Client: The target is AseR, an HTH-type transcriptional repressor from Gammaproteobacteria: MDARSTVPEYEIDEPSAGFSPIVLFRALSDELRLITLLLIRRERELCVCELTEAFEVSQPKVSRHLAILRDTGLVATERRGQWVYYSINPDLPAWVLRVLDETAAHNEALIQSPLAKLGALAERSAPRCS

The starting nanobody, numbered sequentially along its chain, is: QVQLVESGGGLVQAGGSLRLSCAASGRDVIIAVMGWFRQAPGKERDIVAAINLIINKTYYADSVKGRFTISRDNAKNTVYLQMNSLKPEDTAVYYCNARAVRAADFEYYESWGQGTQVTVSS

In silico complex, binder last:
Amino acid sequence: MDARSTVPEYEIDEPSAGFSPIVLFRALSDELRLITLLLIRRERELCVCELTEAFEVSQPKVSRHLAILRDTGLVATERRGQWVYYSINPDLPAWVLRVLDETAAHNEALIQSPLAKLGALAERSAPRCS
Amino acid sequence: QVQLVESGGGLVQAGGSLRLSCAASGRDVIIAVMGWFRQAPGKERDIVAAINLIINKTYYADSVKGRFTISRDNAKNTVYLQMNSLKPEDTAVYYCNARAVRAADFEYYESWGQGTQVTVSS
């Protein structure tokens, strides 16, 4: 199956002047989306298989939340071979990143379990998603 | 839900131009991405172009780069596909696609138009 035709990779045309706070906070109002975004921020990039292992939930559920984060502009995607990697959109204004960073700093319990699972996965698997 | 109305298709000679439009409407939704896909007989539906309305970024398939331009009307939820230097291989049904979230709870929706025929004669 050729997934390229259904997962667009956006080109950078102009820097965004800002980011809608309403879009940001509504995207973050779901626990799985919030934790996903905080994990991607901390790990710099992750793919769907790593997130599926970290949450121990179905891949379709993780993929749905990733699609929301991508389409609202909070994460960017890069295809490497057969895998798609997700990173924080590099064009986000600094205040958005500060919201994520402050949230993580004061709510460490939110990500402790999935972060530990990511650490254990890295120690046991030579290739992550490749 | 999001309703999509396409227009602008038709028959044109190779080298010619057409402009497609797609108007989106919906109650209490944030339309995040709009785009165009096309399907020729016997082939899969392929992406042509897309625009992310939240971050104002565009995407083009390699086969149309430099010939097609996607744009939006800032006052409306309407996107346009300007198709220049058309070739017979651009002949297809063109479908508008929208990806949106309901504003209240971010329920995710994908919607498709009914399609508009573009035929490029040699």

Consultant: Every structure and change in binding here is predicted rather than measured.

Client: The first candidate changes Y to H at position 59, in CDR2, where the tyrosine rests against the target's P8 and Y10. What is the expected binding outcome?

Consultant: Probably unchanged binding. The histidine makes no lasting contact, which suggests that the tyrosine's packing contributes little. The starting design remains the current lead.

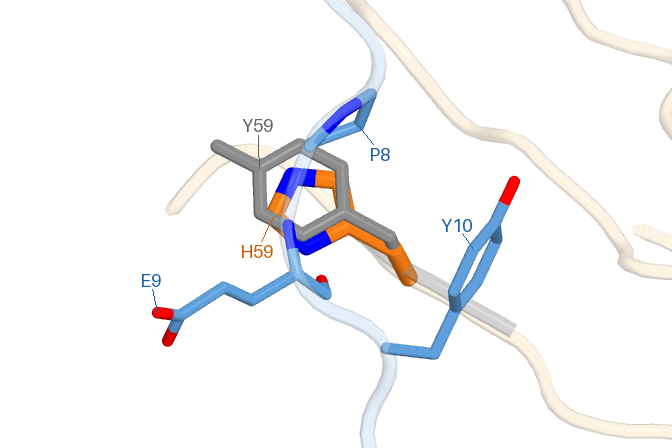
Y to H at position 59 beside the target's P8, E9 and Y10, with the old side chain gray, the new one orange and target residues blue. These views use one predicted model apiece and draw its polar contacts as dashes; the text goes by what most predictions agree on, which may be fewer bonds.

Client: Take Y to H at position 108, in CDR3. This tyrosine packs against the target's I68 and hydrogen bonds to D71 and, through backbone, to R64. Is affinity enhanced over the current lead?

Consultant: No, it is predicted to diminish, and the binder finds no reliable placement. Histidine is shorter and more polar, so it probably cannot both cover I68 and reach D71. Y108 stays.

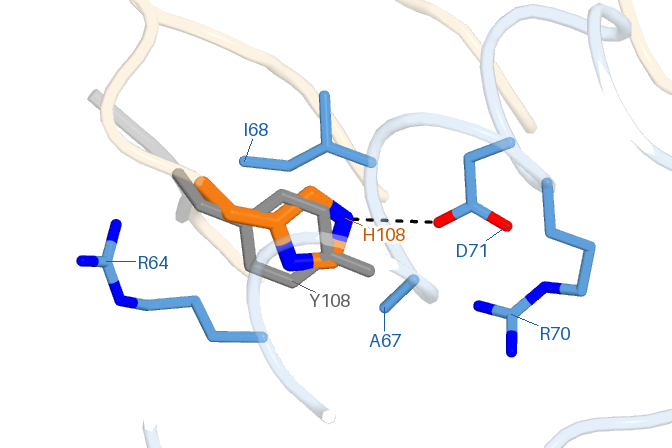
Y to H at position 108, with the target's R64, A67, I68, R70 and D71.

Client: Now T to I at position 58, in CDR2, with A to L at position 103, in CDR3. The old residues make backbone hydrogen bonds to the target's E11 and R26, respectively. Would this candidate lose grip?

Consultant: Yes, its predicted grip loosens greatly, and it is dropped. The modelled complex is too uncertain to read, and this pair alone cannot show which replacement is responsible.

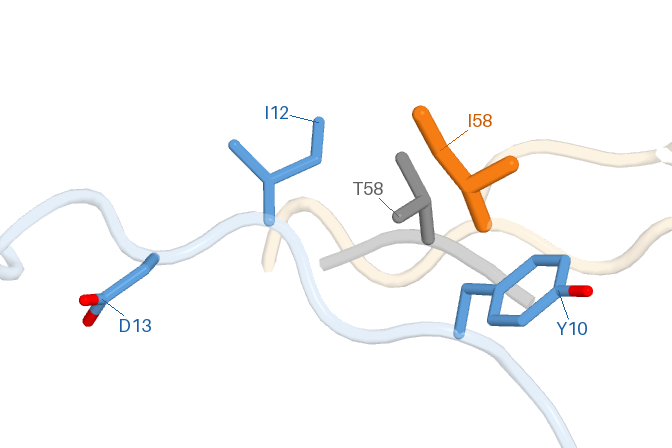
T to I at position 58, with the target's Y10, I12 and D13.

Client: And T to I at position 58 alone, at that backbone bond to the target's E11: keep or toss?

Consultant: Either, since predicted binding is about the same. The isoleucine only grazes E11, while the binder's F106 picks up the target's V23. The backbone bond seems dispensable here, which points to L103, alone or in combination, as the earlier problem. The current lead keeps T58.

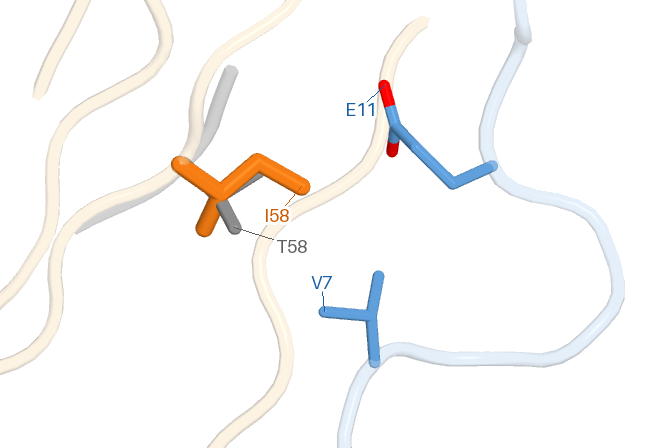
T to I at position 58 near the target's V7 and E11, with the old binder laid onto the new pose.

Client: Consider T to R at position 58 with A to R at position 103, the same backbone contacts to the target's E11 and R26. Is complex formation favoured or disfavoured?

Consultant: Favoured, in the prediction, and this becomes the current lead. Both backbone bonds persist, and R58 adds a salt bridge to the target's D13. Positive charge plausibly suits that acidic stretch, though the gain belongs to the pair. Since arginine fits at 103, size alone would not explain trouble with leucine there.

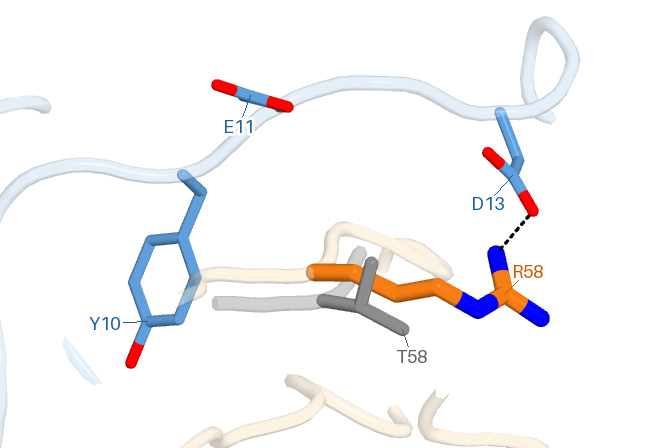
T to R at position 58, with the target's Y10, E11 and D13.

Client: R58 now holds the target's E11 by its backbone and D13 by its charge. Is R to Y at position 58 a gain-of-affinity replacement?

Consultant: No, it reduces predicted affinity. Tyrosine keeps neither contact, and a neutral ring is presumably a poor substitute for a cation beside those acids. R58 stays.

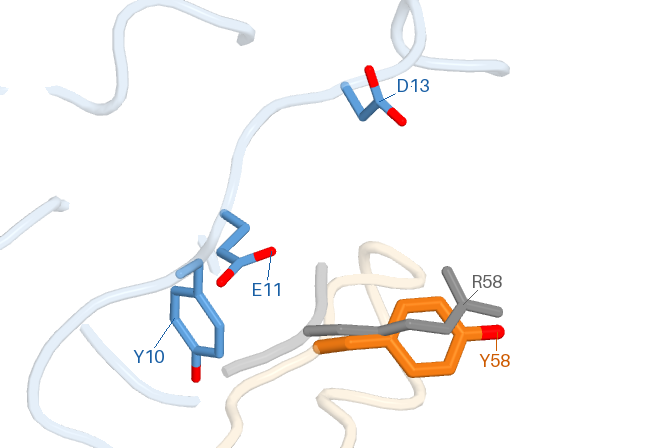
R to Y at position 58, with the target's Y10, E11 and D13.

Client: What outcome is expected from R to E at position 58, at those same contacts with the target's E11 and D13?

Consultant: Probably diminished binding, so the current lead stands. Glutamate makes no stable contact, likely because the neighbouring acids repel it. The binder also shifts: its I54 leaves the target's F19, and its Y108 trades packing on D71 for packing on R64.

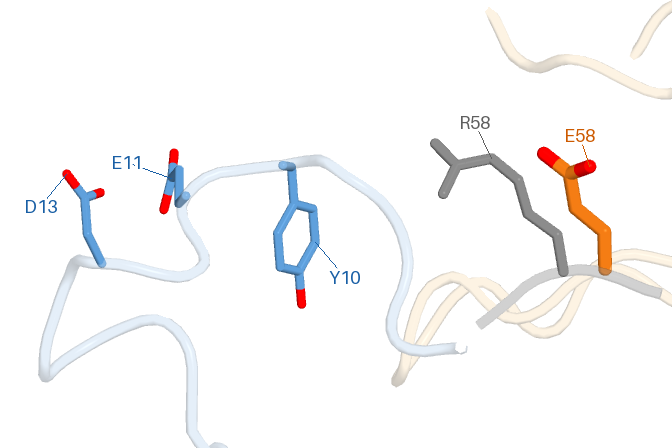
R to E at position 58, with the target's Y10, E11 and D13.

Client: Try R to P at position 103, where the backbone hydrogen bonds to the target's R26. Does this candidate show enhanced affinity?

Consultant: No, predicted affinity falls sharply, and no dependable pose emerges. Proline restricts the backbone and lacks an amide hydrogen, so it may distort the loop that meets R26. The current lead keeps R103.

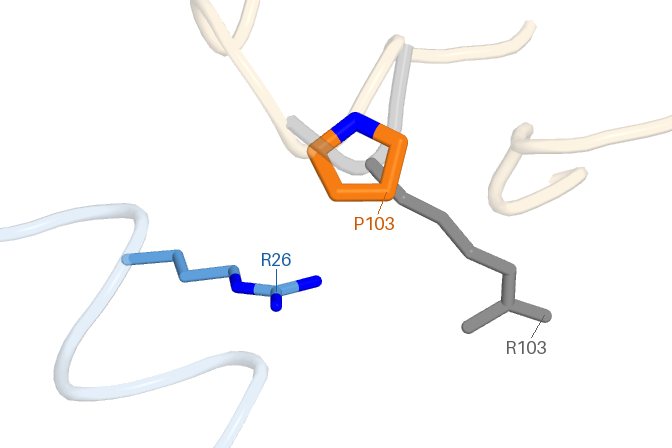
R to P at position 103, with the target's R26.

Client: In CDR2, take N to L at position 52 with N to Y at position 56. N52 hydrogen bonds to the backbone of the target's D71 and, in the starting design, rests on Y10, while N56 only brushes E14. Would the grip loosen?

Consultant: Yes, it is predicted to loosen, so both asparagines stay. The binder moves, with L52 just skimming the target's R70, D71 and G73, and Y56 lying against P15. Leucine's side chain cannot make the hydrogen bond, a plausible cost, but neither replacement is assessed alone.

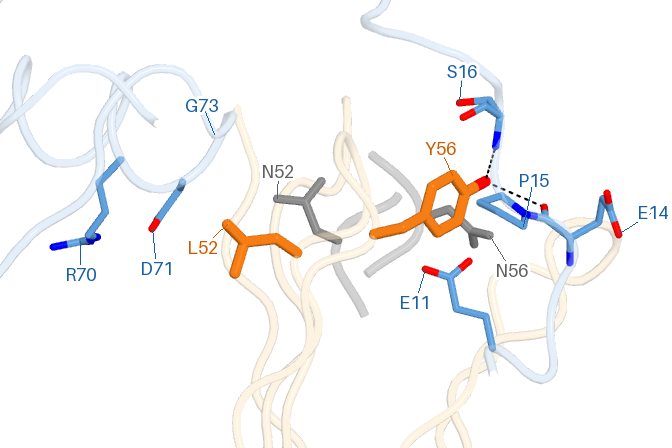
N to L at position 52 and N to Y at position 56, with the target's E11, E14, P15, S16, R70, D71 and G73.

Client: The binder's I55, also in CDR2, sits against the target's F19 and G73. I to M at position 55: keep or toss?

Consultant: Toss; predicted binding worsens. Methionine retains both contacts and reaches the target's D91, and the binder's E107 forms a salt bridge with R64. However, the neighbouring I54 loses F19. A compact, branched side chain may support that hydrophobic cluster better than a long, flexible one.

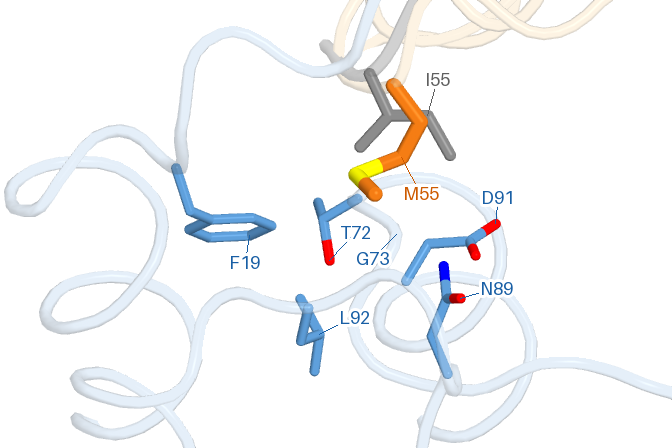
I to M at position 55, with the target's F19, T72, G73, N89, D91 and L92.

Client: I54 itself packs against the target's F19 and T72. Does I to Q at position 54 favour or disfavour the complex?

Consultant: It is strongly disfavoured in the prediction, so I54 stays. Glutamine keeps T72 but loses F19, the pose shifts, and the binder's Y108 stops packing on D71. A polar amide is probably a poor partner for the phenylalanine ring.

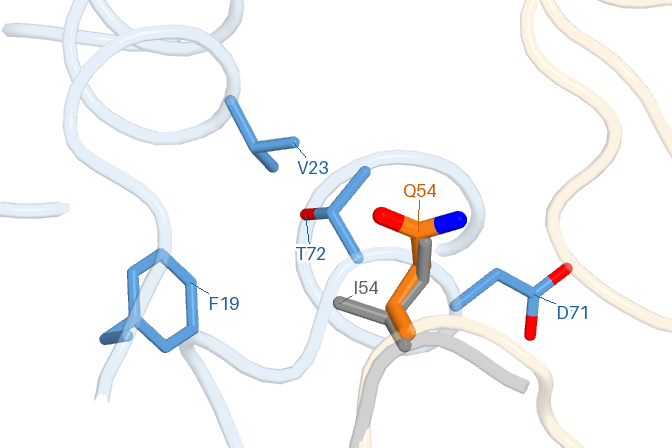
I to Q at position 54, with the target's F19, V23, D71 and T72.

Client: Back at the arginine that bonds to the target's E11 and D13, is R to P at position 58 a gain-of-affinity replacement?

Consultant: No, predicted affinity drops, and R58 stays. The binder shifts and proline makes no steady contact. It has neither an amide hydrogen for backbone pairing nor a positive charge. That missing charge is common to all the replacements of this arginine, so it may be what matters.

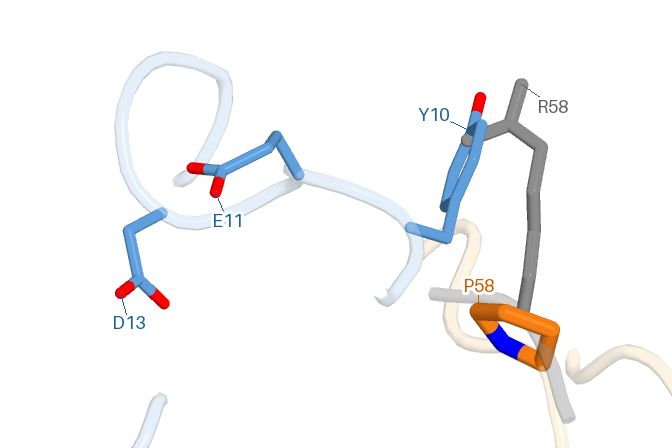
R to P at position 58, with the target's Y10, E11 and D13.

Client: In CDR1, A32 touches the target's D71. What is the expected binding outcome of A to H at position 32?

Consultant: Probably much weaker binding, with no trustworthy pose, so the current lead stands. A rigid, polar ring may fit badly against this part of the target's helix.

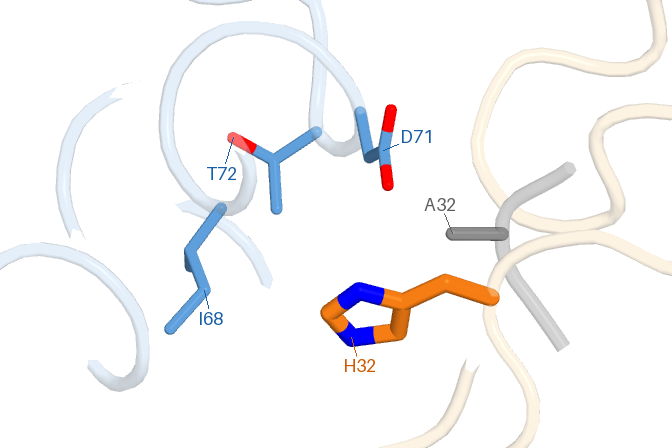
A to H at position 32, with the target's I68, D71 and T72.

Client: The binder's A100, in CDR3, has no steady contact with the target. Does A to G at position 100 enhance affinity?

Consultant: Yes, predicted affinity is enhanced, and this becomes the current lead. Glycine makes no steady contact either, and the binder's Y108 loses its packing on the target's D71, so the contacts do not explain the gain. Extra backbone freedom might help the loop settle.

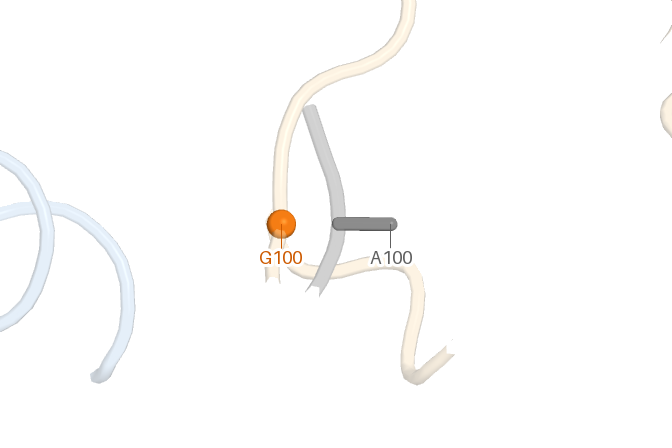
A to G at position 100, with no target residue close enough to be drawn.

Client: With A to L at position 32, where the alanine touches the target's D71, would the binder lose grip?

Consultant: No, its predicted grip tightens, making this the current lead. Leucine keeps D71 and extends to the target's T72. There is evidently room here, and a nonpolar side chain seems to fill it better than histidine's ring.

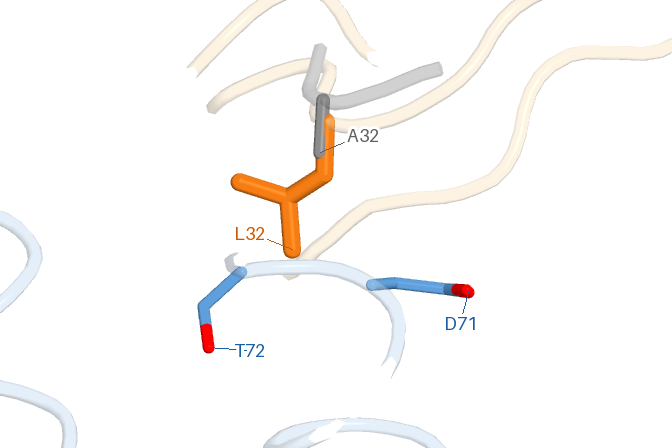
A to L at position 32, with the target's D71 and T72.

Client: L32 now lies against the target's D71 and T72. L to K at position 32: keep or toss?

Consultant: Toss; predicted binding worsens greatly, and the binder has no convincing placement. Although D71 is acidic, this spot seems to reward nonpolar packing, and burying lysine's charge may cost more than a salt bridge could repay.

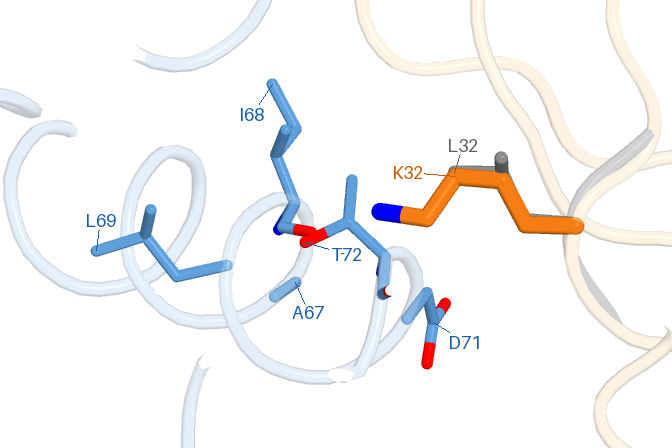
L to K at position 32, laid onto the earlier design's pose, with the target's A67, I68, L69, D71 and T72.

Client: Which design is best overall?

Consultant: The one carrying L32, R58, G100 and R103. It is predicted to bind far better than the start, with a confidently modelled interface: QVQLVESGGGLVQAGGSLRLSCAASGRDVIILVMGWFRQAPGKERDIVAAINLIINKRYYADSVKGRFTISRDNAKNTVYLQMNSLKPEDTAVYYCNARGVRRADFEYYESWGQGTQVTVSS

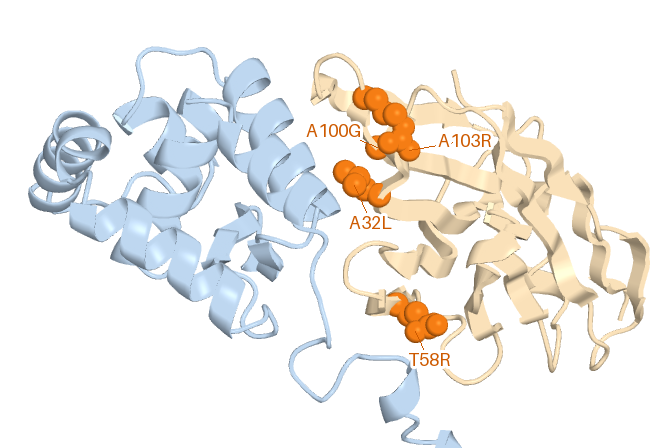
The whole final complex, with the target pale blue, the binder pale orange and side chains that differ from the start as orange spheres.

Client: So what does this target want from a binder?

Consultant: The predictions favour an interface centred on the target's D71. The binder's L32 and V33 pack against it, N52 bonds to its backbone, R99 forms a salt bridge with it despite the like charge of R70 nearby, and Y108 hydrogen bonds to it.

Around that centre they favour hydrophobic side chains: leucine at 32 reaching the target's T72, isoleucines at 54 and 55 against F19, and V101, F106 and Y108 covering I68. F106 also lies against R26, A27 and R33, and the backbone at 103 bonds to R26. Glycine is preferred at 100. So is arginine at 58, although its contacts with E11 and D13 are not among those of the final modelled interface.

The predictions argue against histidine or lysine at 32, glutamine at 54, methionine at 55, histidine at 108, and proline or probably leucine at 103. They also discourage the pairing of L52 with Y56, and exchanging R58 for tyrosine, glutamate or proline.